# Editing a minibinder against UPF0200 protein MK0400

The target was UPF0200 protein MK0400 from *Methanopyrus kandleri*.

Target sequence: MLICVVGMPGAGKGEFVKVAREEGIPVVVMGDAVRREAERRGMDVGEMAKRLREERGMDAVARLVEEDVERELRRAGVVVIDGIRNPEELEYFRDRFGERSVIVVAIHASPQTRFERLRIRGREDDPDTKREFEERDERELGFGIGDVISRADVMIVNERVSLPEFREKCRMVIRAILRGDPDDLPGGFDHLRVPD

Starting binder: NELKKAFDELMKELKKEADEIAKELEEEERKELKEFFENTHSTYEKEFEEAKTPEEMISVIKIAKNIFLNLFNFLLSELARR

This is the structural model for those sequences.
């Protein structure tokens, strides 16, 4: 089973990944495969990601991590995929591992909330201005992430909740998926669709 | 109790299926499956013992079952690709 987590910058995807690790679920970070390839070739990570997609197709990074995903599935029967950027990557995983083996979880917060979180976080690559934030969002949307988010099987809203409350929502969703009953969630979730 | 009995019967049936799949695996893959089984059985037995309500116990049974079935389906799919 693949649990693909997606979200716009500042939505809280990283916290979902932390909760999954605490539940004993292995995580494959797609961006780590790009960083390894960029380091191997002495190339900038952003340029490496672009070159891979230009040379090998929009699903190139999904193919690059396939062996990592296979290994974790063999060891644990389940894996979280962090860093899906476009529908082609999902289609690749569905074709390789089965349509019913892929669950997409979207983490959502309003643009204003995401901007304030990124400003407070204050990492070197985080936007300091609203213009920088909007440019980052446009770049992420340009990868196709909006199509992935809009078609997610589960939406977890990270708005007007405390950190402990959000973590508990993540845990409940993860355990519902693990039970095989993704429709069996407590109130406060917007939508859960059972894959066909 | 009845739920503990159900959990123990589930683990017995899953062990039988794991052993059948293991016959078709390479040695390193068999070691990985054995480790997974032992670790996962131990993890969910502990969760079952710590569960405070019948609903929590049923949830543990469902999770343990589904994790093993996902692994078995993956392994059988991989064997079919060989």
């Amino acid at each position: 089973m693949l649990i693909c987590v997606v979200g716009m910058p500042g939505a809280g995807k990283g916290e979902f990944v932390k909760v999954a690790r605490e539940e004993g679920i292995p995580v494959v970070v797609m961006g780590d495969a790009v960083r390894r390839e960029a380091e191997r070739r002495g190339m900038d990570v952003g340029e490496m990601a672009k070159r891979l997609r230009e040379e090998r197709g929009m699903d190139a990074v999904a193919r690059l991590v396939e062996e990592d995903v296979e290994r974790e599935l063999r060891r644990a029967g389940v894996v979280v995929i962090d860093g899906i950027r476009n529908p082609e990557e999902l289609e690749y995983f569905r074709d390789r591992f089965g349509e019913r083996s892929v669950i997409v979880v979207a983490i959502h917060a309003s643009p204003q909330t995401r901007f304030e979180r990124l400003r407070i976080r204050g990492r070197e690559d985080d936007p300091d201005t609203k213009r920088e934030f909007e440019e980052r969002d446009e770049r992420e949307l340009g990868f196709g992430i909006g199509d992935v988010i809009s078609r997610a099987d589960v939406m977890i809203v990270n708005e007007r909740v405390s950190l402990p409350e959000f973590r508990e929502k993540c845990r409940m969703v993860i355990r519902a998926i693990l039970r095989g009953d993704p429709d069996d969630l407590p109130g406060g979730f917007d939508h859960l669709r059972v894959p066909d | 109790n009845e739920l503990k009995k159900a959990f123990d019967e589930l683990m017995k049936e899953l062990k039988k299926e794991a052993d059948e799949i293991a016959k078709e695996l390479e040695e390193e893959e068999r070691k990985e499956l054995k480790e997974f089984f032992e670790n996962t059985h131990s993890t969910y037995e502990k969760e079952f013992e710590e569960a405070k309500t019948p609903e929590e116990m049923i949830s543990v049974i469902k999770i343990a079952k589904n994790i093993f079935l996902n692994l078995f389906n993956f392994l059988l799919s991989e064997l079919a690709r060989r």

All structures and effects on binding described here were computed predictions, best read as informed guesses rather than measurements.

## E78S

Once E78S was made, the predicted interaction with the target was undermined. On binder helix 3, E78 had formed a salt bridge with target R96 while lying near the like-charged target E70. Serine only grazed target E70 and R74, suggesting that the lost bridge outweighed any relief from repulsion. The edit was dropped.

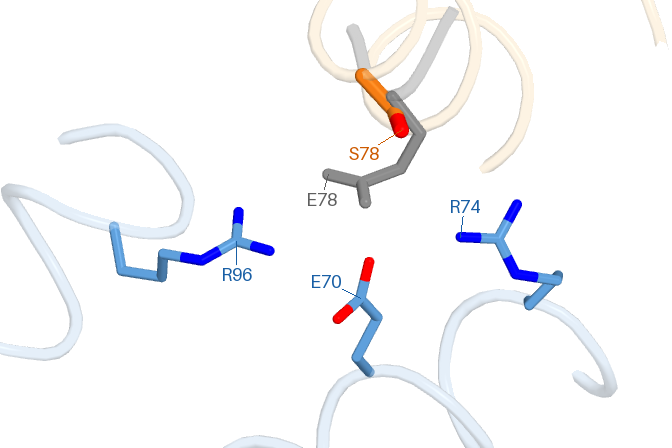
E78S beside target E70, R74 and R96, with the old side chain gray, the new one orange and target residues blue. These views use one predicted model apiece and draw its polar contacts as dashes; only those that persist from model to model count as bonds in the text.

## E29Y and F74I

With E29Y and F74I, the binder was predicted to bind far worse, and neither edit was kept. Tyrosine removed a salt bridge from binder helix 2 to target R74. On helix 3, F74 had rested against target E70, L73, R74 and F97; the smaller isoleucine reached target G77 but lost E70 and F97. Either edit could have been responsible.

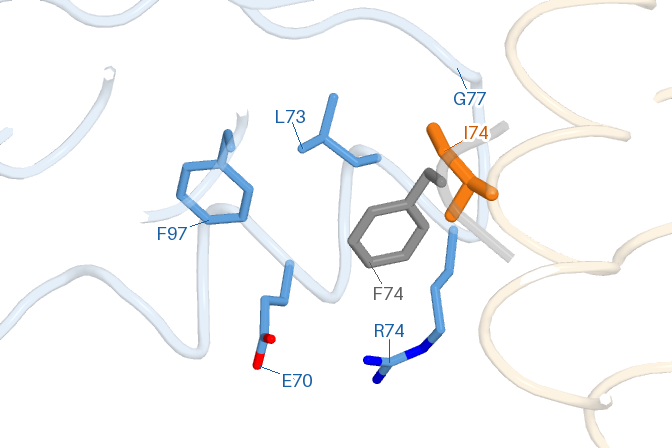
F74I with target E70, L73, R74, G77 and F97.

## L71R

The L71R form probably gripped the target less tightly in the model and was set aside. Leucine on binder helix 3 had lain against target R74 and G77. Arginine kept only the R74 contact, where pairing positive charges may have been unfavorable.

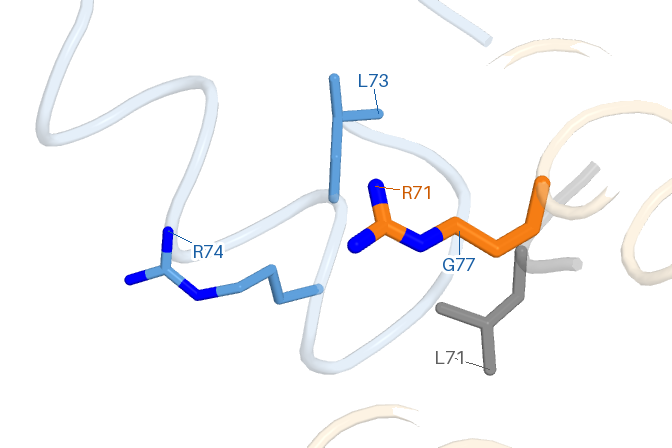
L71R with target L73, R74 and G77.

## L71D

In this model, L71D appeared to leave the binder far worse at binding, so leucine stayed. The mutant could not be placed reliably on the target, leaving no trustworthy contacts to explain the result.

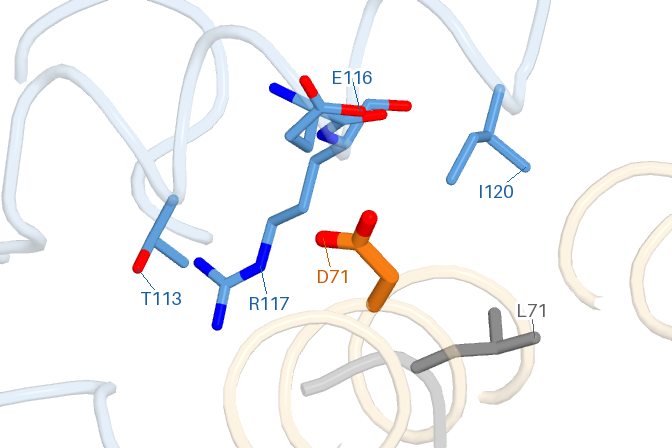
L71D, with the old binder laid onto the new pose, and target T113, E116, R117 and I120.

## S59Y

Edited by S59Y, the binder was expected to bind far less strongly, and the mutant was discarded. Serine on binder helix 3 had hydrogen-bonded to target R179, whereas tyrosine merely leaned against it. The ring may also have disturbed its neighbors, since binder I63 and N66 lost packing against target R175 and L178, respectively.

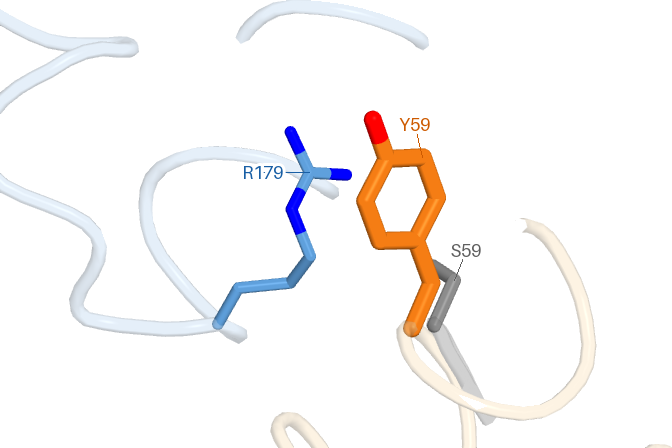
S59Y with target R179.

## S59E and L71Q

Once S59E and L71Q were made, the predicted interaction was strengthened, and this mutant became the parent sequence. Binder E59 formed salt bridges with target R175 and R179, replacing serine's hydrogen bond. Binder Q71 gave up leucine's contact with target G77 but hydrogen-bonded to the backbone of target R74. Both changes looked chemically favorable, although this mutant could not separate their contributions.

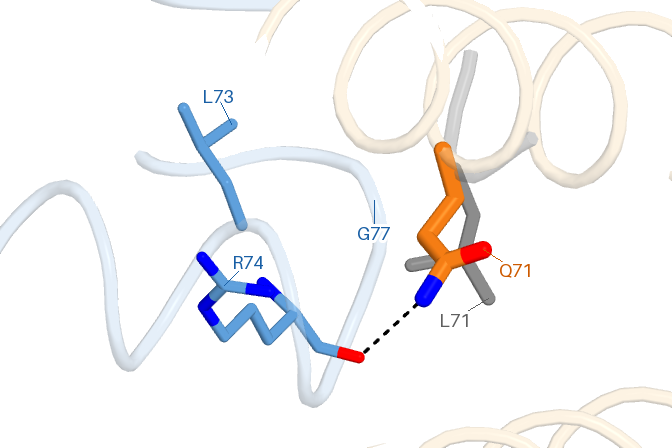
L71Q with target L73, R74 and G77.

## N66D

With N66D, the binder was predicted to bind far worse than the parent sequence, which was retained. N66 on binder helix 3 had hydrogen-bonded to the backbone of target L178. Aspartate lacks asparagine's hydrogen-bond donor, a plausible cause, but the mutant's placement was too uncertain to confirm it.

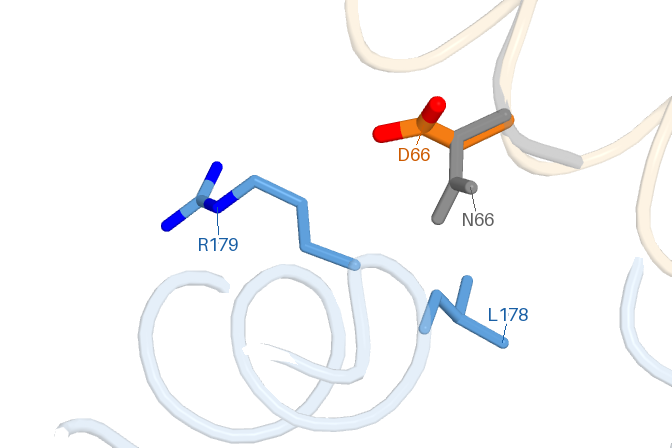
N66D, with the old binder laid onto the new pose, and target L178 and R179.

## F74D

The F74D form gripped the target far less tightly in the model and was rejected. Aspartate made no lasting contact where the ring had covered target E70, L73, R74 and F97. A short, charged side chain presumably suited this largely nonpolar patch poorly.

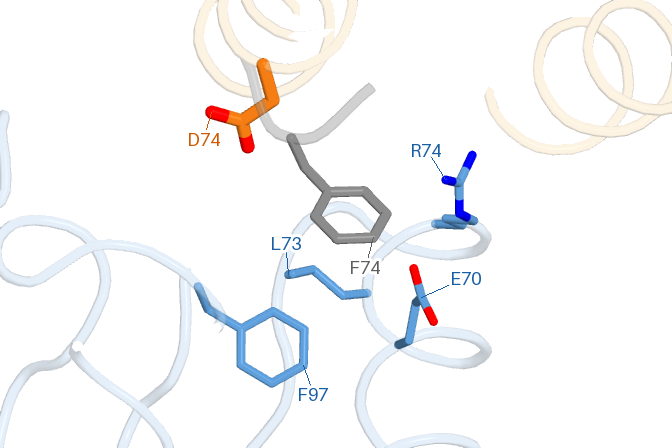
F74D with target E70, L73, R74 and F97.

## E29Q

In this model, E29Q probably left the binder worse at binding, so glutamate stayed. Its salt bridge with target R74 dwindled to a glancing contact. Because glutamine is similar in size but neutral, the charge seemed to be what mattered.

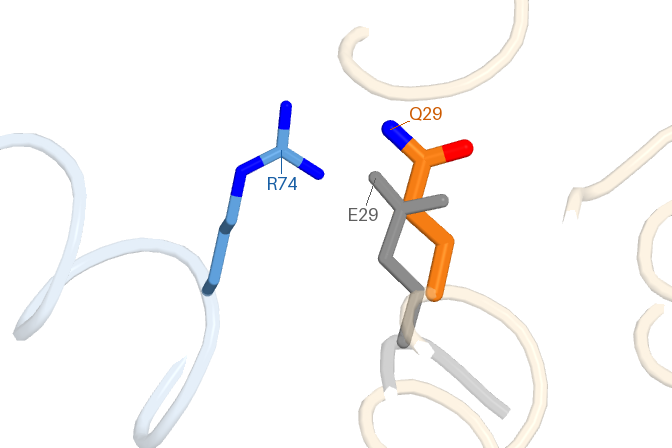
E29Q with target R74.

## F74R and E78Y

Edited by F74R and E78Y, the binder was predicted, with some doubt, to bind less strongly. The new arginine only brushed target L73 and R74, where phenylalanine had packed. The tyrosine lost glutamate's salt bridges to target R74 and R96 and found no stable partner. Either loss could have mattered, and neither edit was kept.

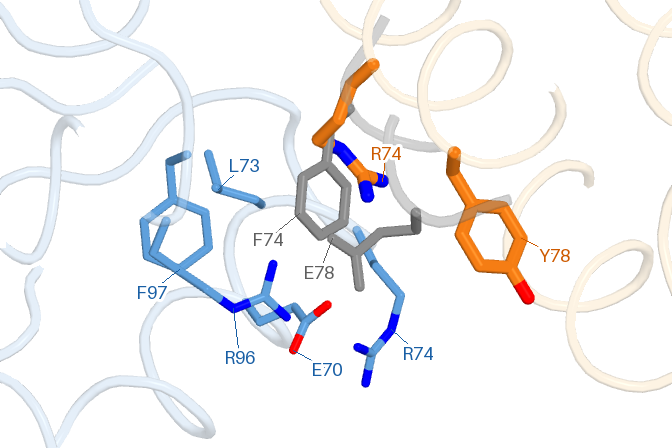
F74R and E78Y with target E70, L73, R74, R96 and F97.

## E47Y and E78K

Once E47Y and E78K were made, the predicted interaction was severely undermined, and both were dropped. On binder helix 2, tyrosine exchanged a salt bridge with target R175 for a faint contact with target E23. Binder K78 paired with target E70, but gave up the bridges to target R74 and R96 and sat near the positive charge of R74. Together, the edits suggested that acids served better opposite these arginines.

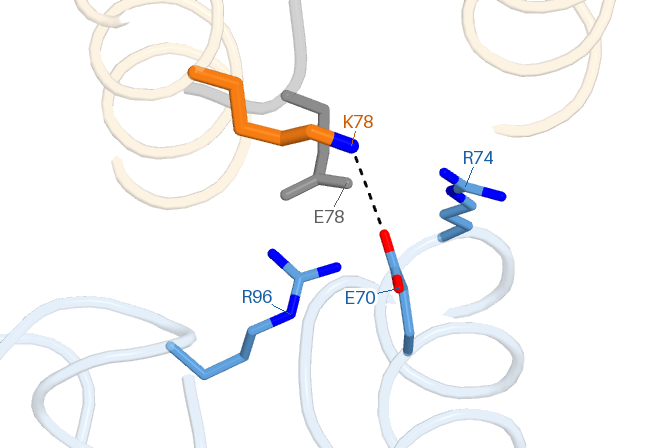
E78K with target E70, R74 and R96.

## N70H

With N70H, the binder was predicted to bind slightly better, and the edit joined the parent sequence. Asparagine on binder helix 3 had scarcely reached target M1. Histidine settled against target M1 and S101 and hydrogen-bonded to the latter, so its greater reach may have supplied the small gain.

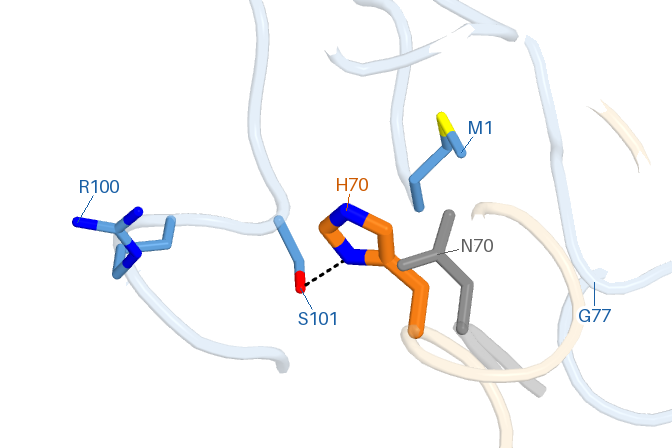
N70H with target M1, G77, R100 and S101.

## Q71L

The Q71L form gripped the target less tightly in the model, so glutamine stayed. Restoring leucine recovered packing against target R74 and G77 but removed hydrogen bonds to the backbone of target L73 and R74. Binder H70 also lost its hold on target S101. This reversal isolated position 71 and indicated that glutamine helped in its own right, at least in this parent sequence.

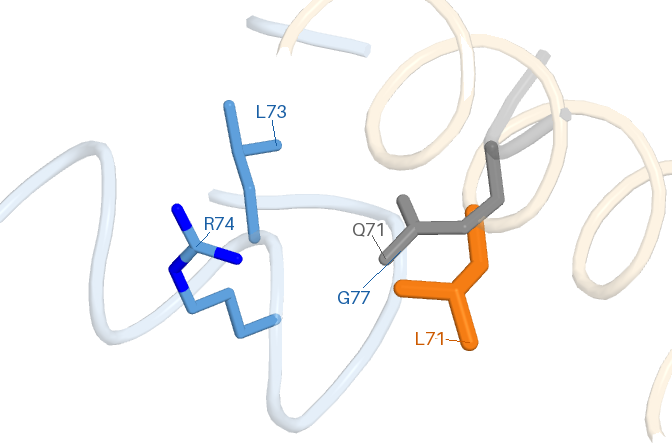
Q71L with target L73, R74 and G77.

## Q71F

In this model, Q71F appeared to leave the binder worse at binding, and it was discarded. Phenylalanine lay against target R74 but, like leucine, could not make glutamine's hydrogen bonds. The salt bridges of binder E29 and E47 also disappeared. Added nonpolar bulk seemed a poor substitute for an amide here.

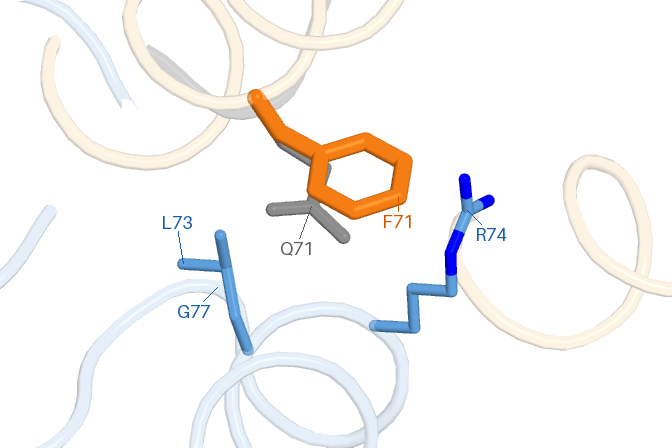
Q71F with target L73, R74 and G77.

## F36Y and E47K

Edited by F36Y and E47K, the binder was expected to bind less strongly, and the parent sequence stood. The ring on binder helix 2 shifted from target A76 and G77 to R74 and R75. Binder K47 hydrogen-bonded to the backbone of target E23 but lost the salt bridge with target R175. The two effects could not be separated.

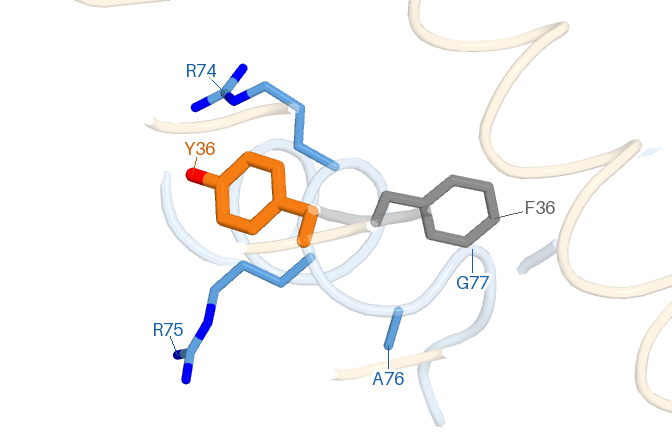
F36Y with target R74, R75, A76 and G77.

## T43K

Once T43K was made, the predicted interaction was slightly strengthened, and the edit was carried forward. Threonine on binder helix 2 had made no persistent contact. The longer lysine hydrogen-bonded to the backbone of target E23 while binder E47 kept its salt bridge, which may explain the modest benefit.

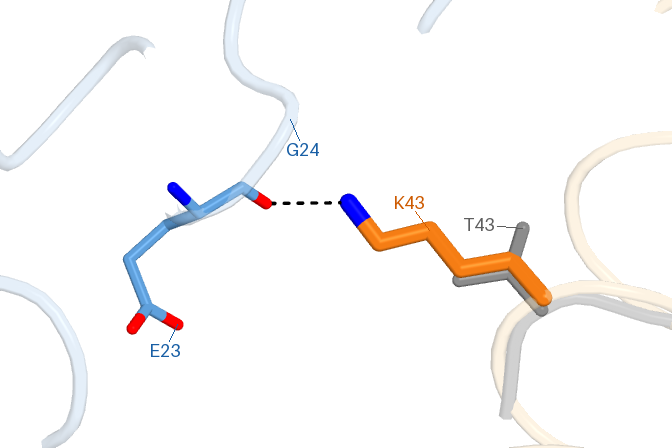
T43K with target E23 and G24.

## V60T

With V60T, the binder was predicted to bind about equally well, and the parent sequence was unchanged. Valine on binder helix 3 had only skimmed target R175, and threonine made no consistent contact, so there was apparently little to lose.

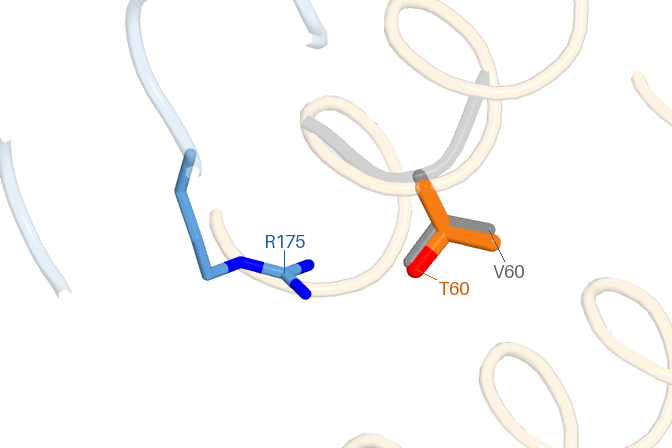
V60T with target R175.

## The final design

The best design carried T43K, S59E, N70H and L71Q. It was predicted to bind far better than the starting binder, with a confidently modelled interface.

Final binder: NELKKAFDELMKELKKEADEIAKELEEEERKELKEFFENTHSKYEKEFEEAKTPEEMIEVIKIAKNIFLHQFNFLLSELARR

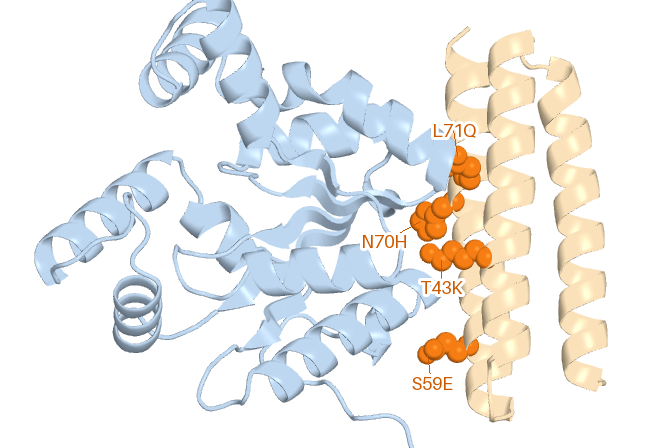
The whole final complex, with the target pale blue, the binder pale orange and side chains that differ from the start as orange spheres.

## What this target wants from a binder

The predictions favored acidic side chains facing the target's arginines: binder E29 opposite target R74, E47 opposite target R175, E59 opposite target R175 and R179, and E78 opposite target R74 and R96. The evidence was most direct for binder E78 and more tentative for E29, while the acids at 47 and 59 were never tested alone.

They also favored a large nonpolar ring at binder position 74, against target L73 and F97, and neutral amides at binder positions 66 and 71 to hydrogen-bond with the target backbone. Binder H70 and K43 added small predicted gains, apparently by reaching farther. Binder F36 and I63 supplied further packing, although their individual worth was not established.

The predictions argued against removing or reversing those acidic charges, replacing binder F74, or placing tyrosine at binder position 59 or nonpolar side chains at 71. Nor was negative charge welcome everywhere: despite the nearby target arginines, aspartate at binder position 66, 71 or 74 sharply weakened predicted binding.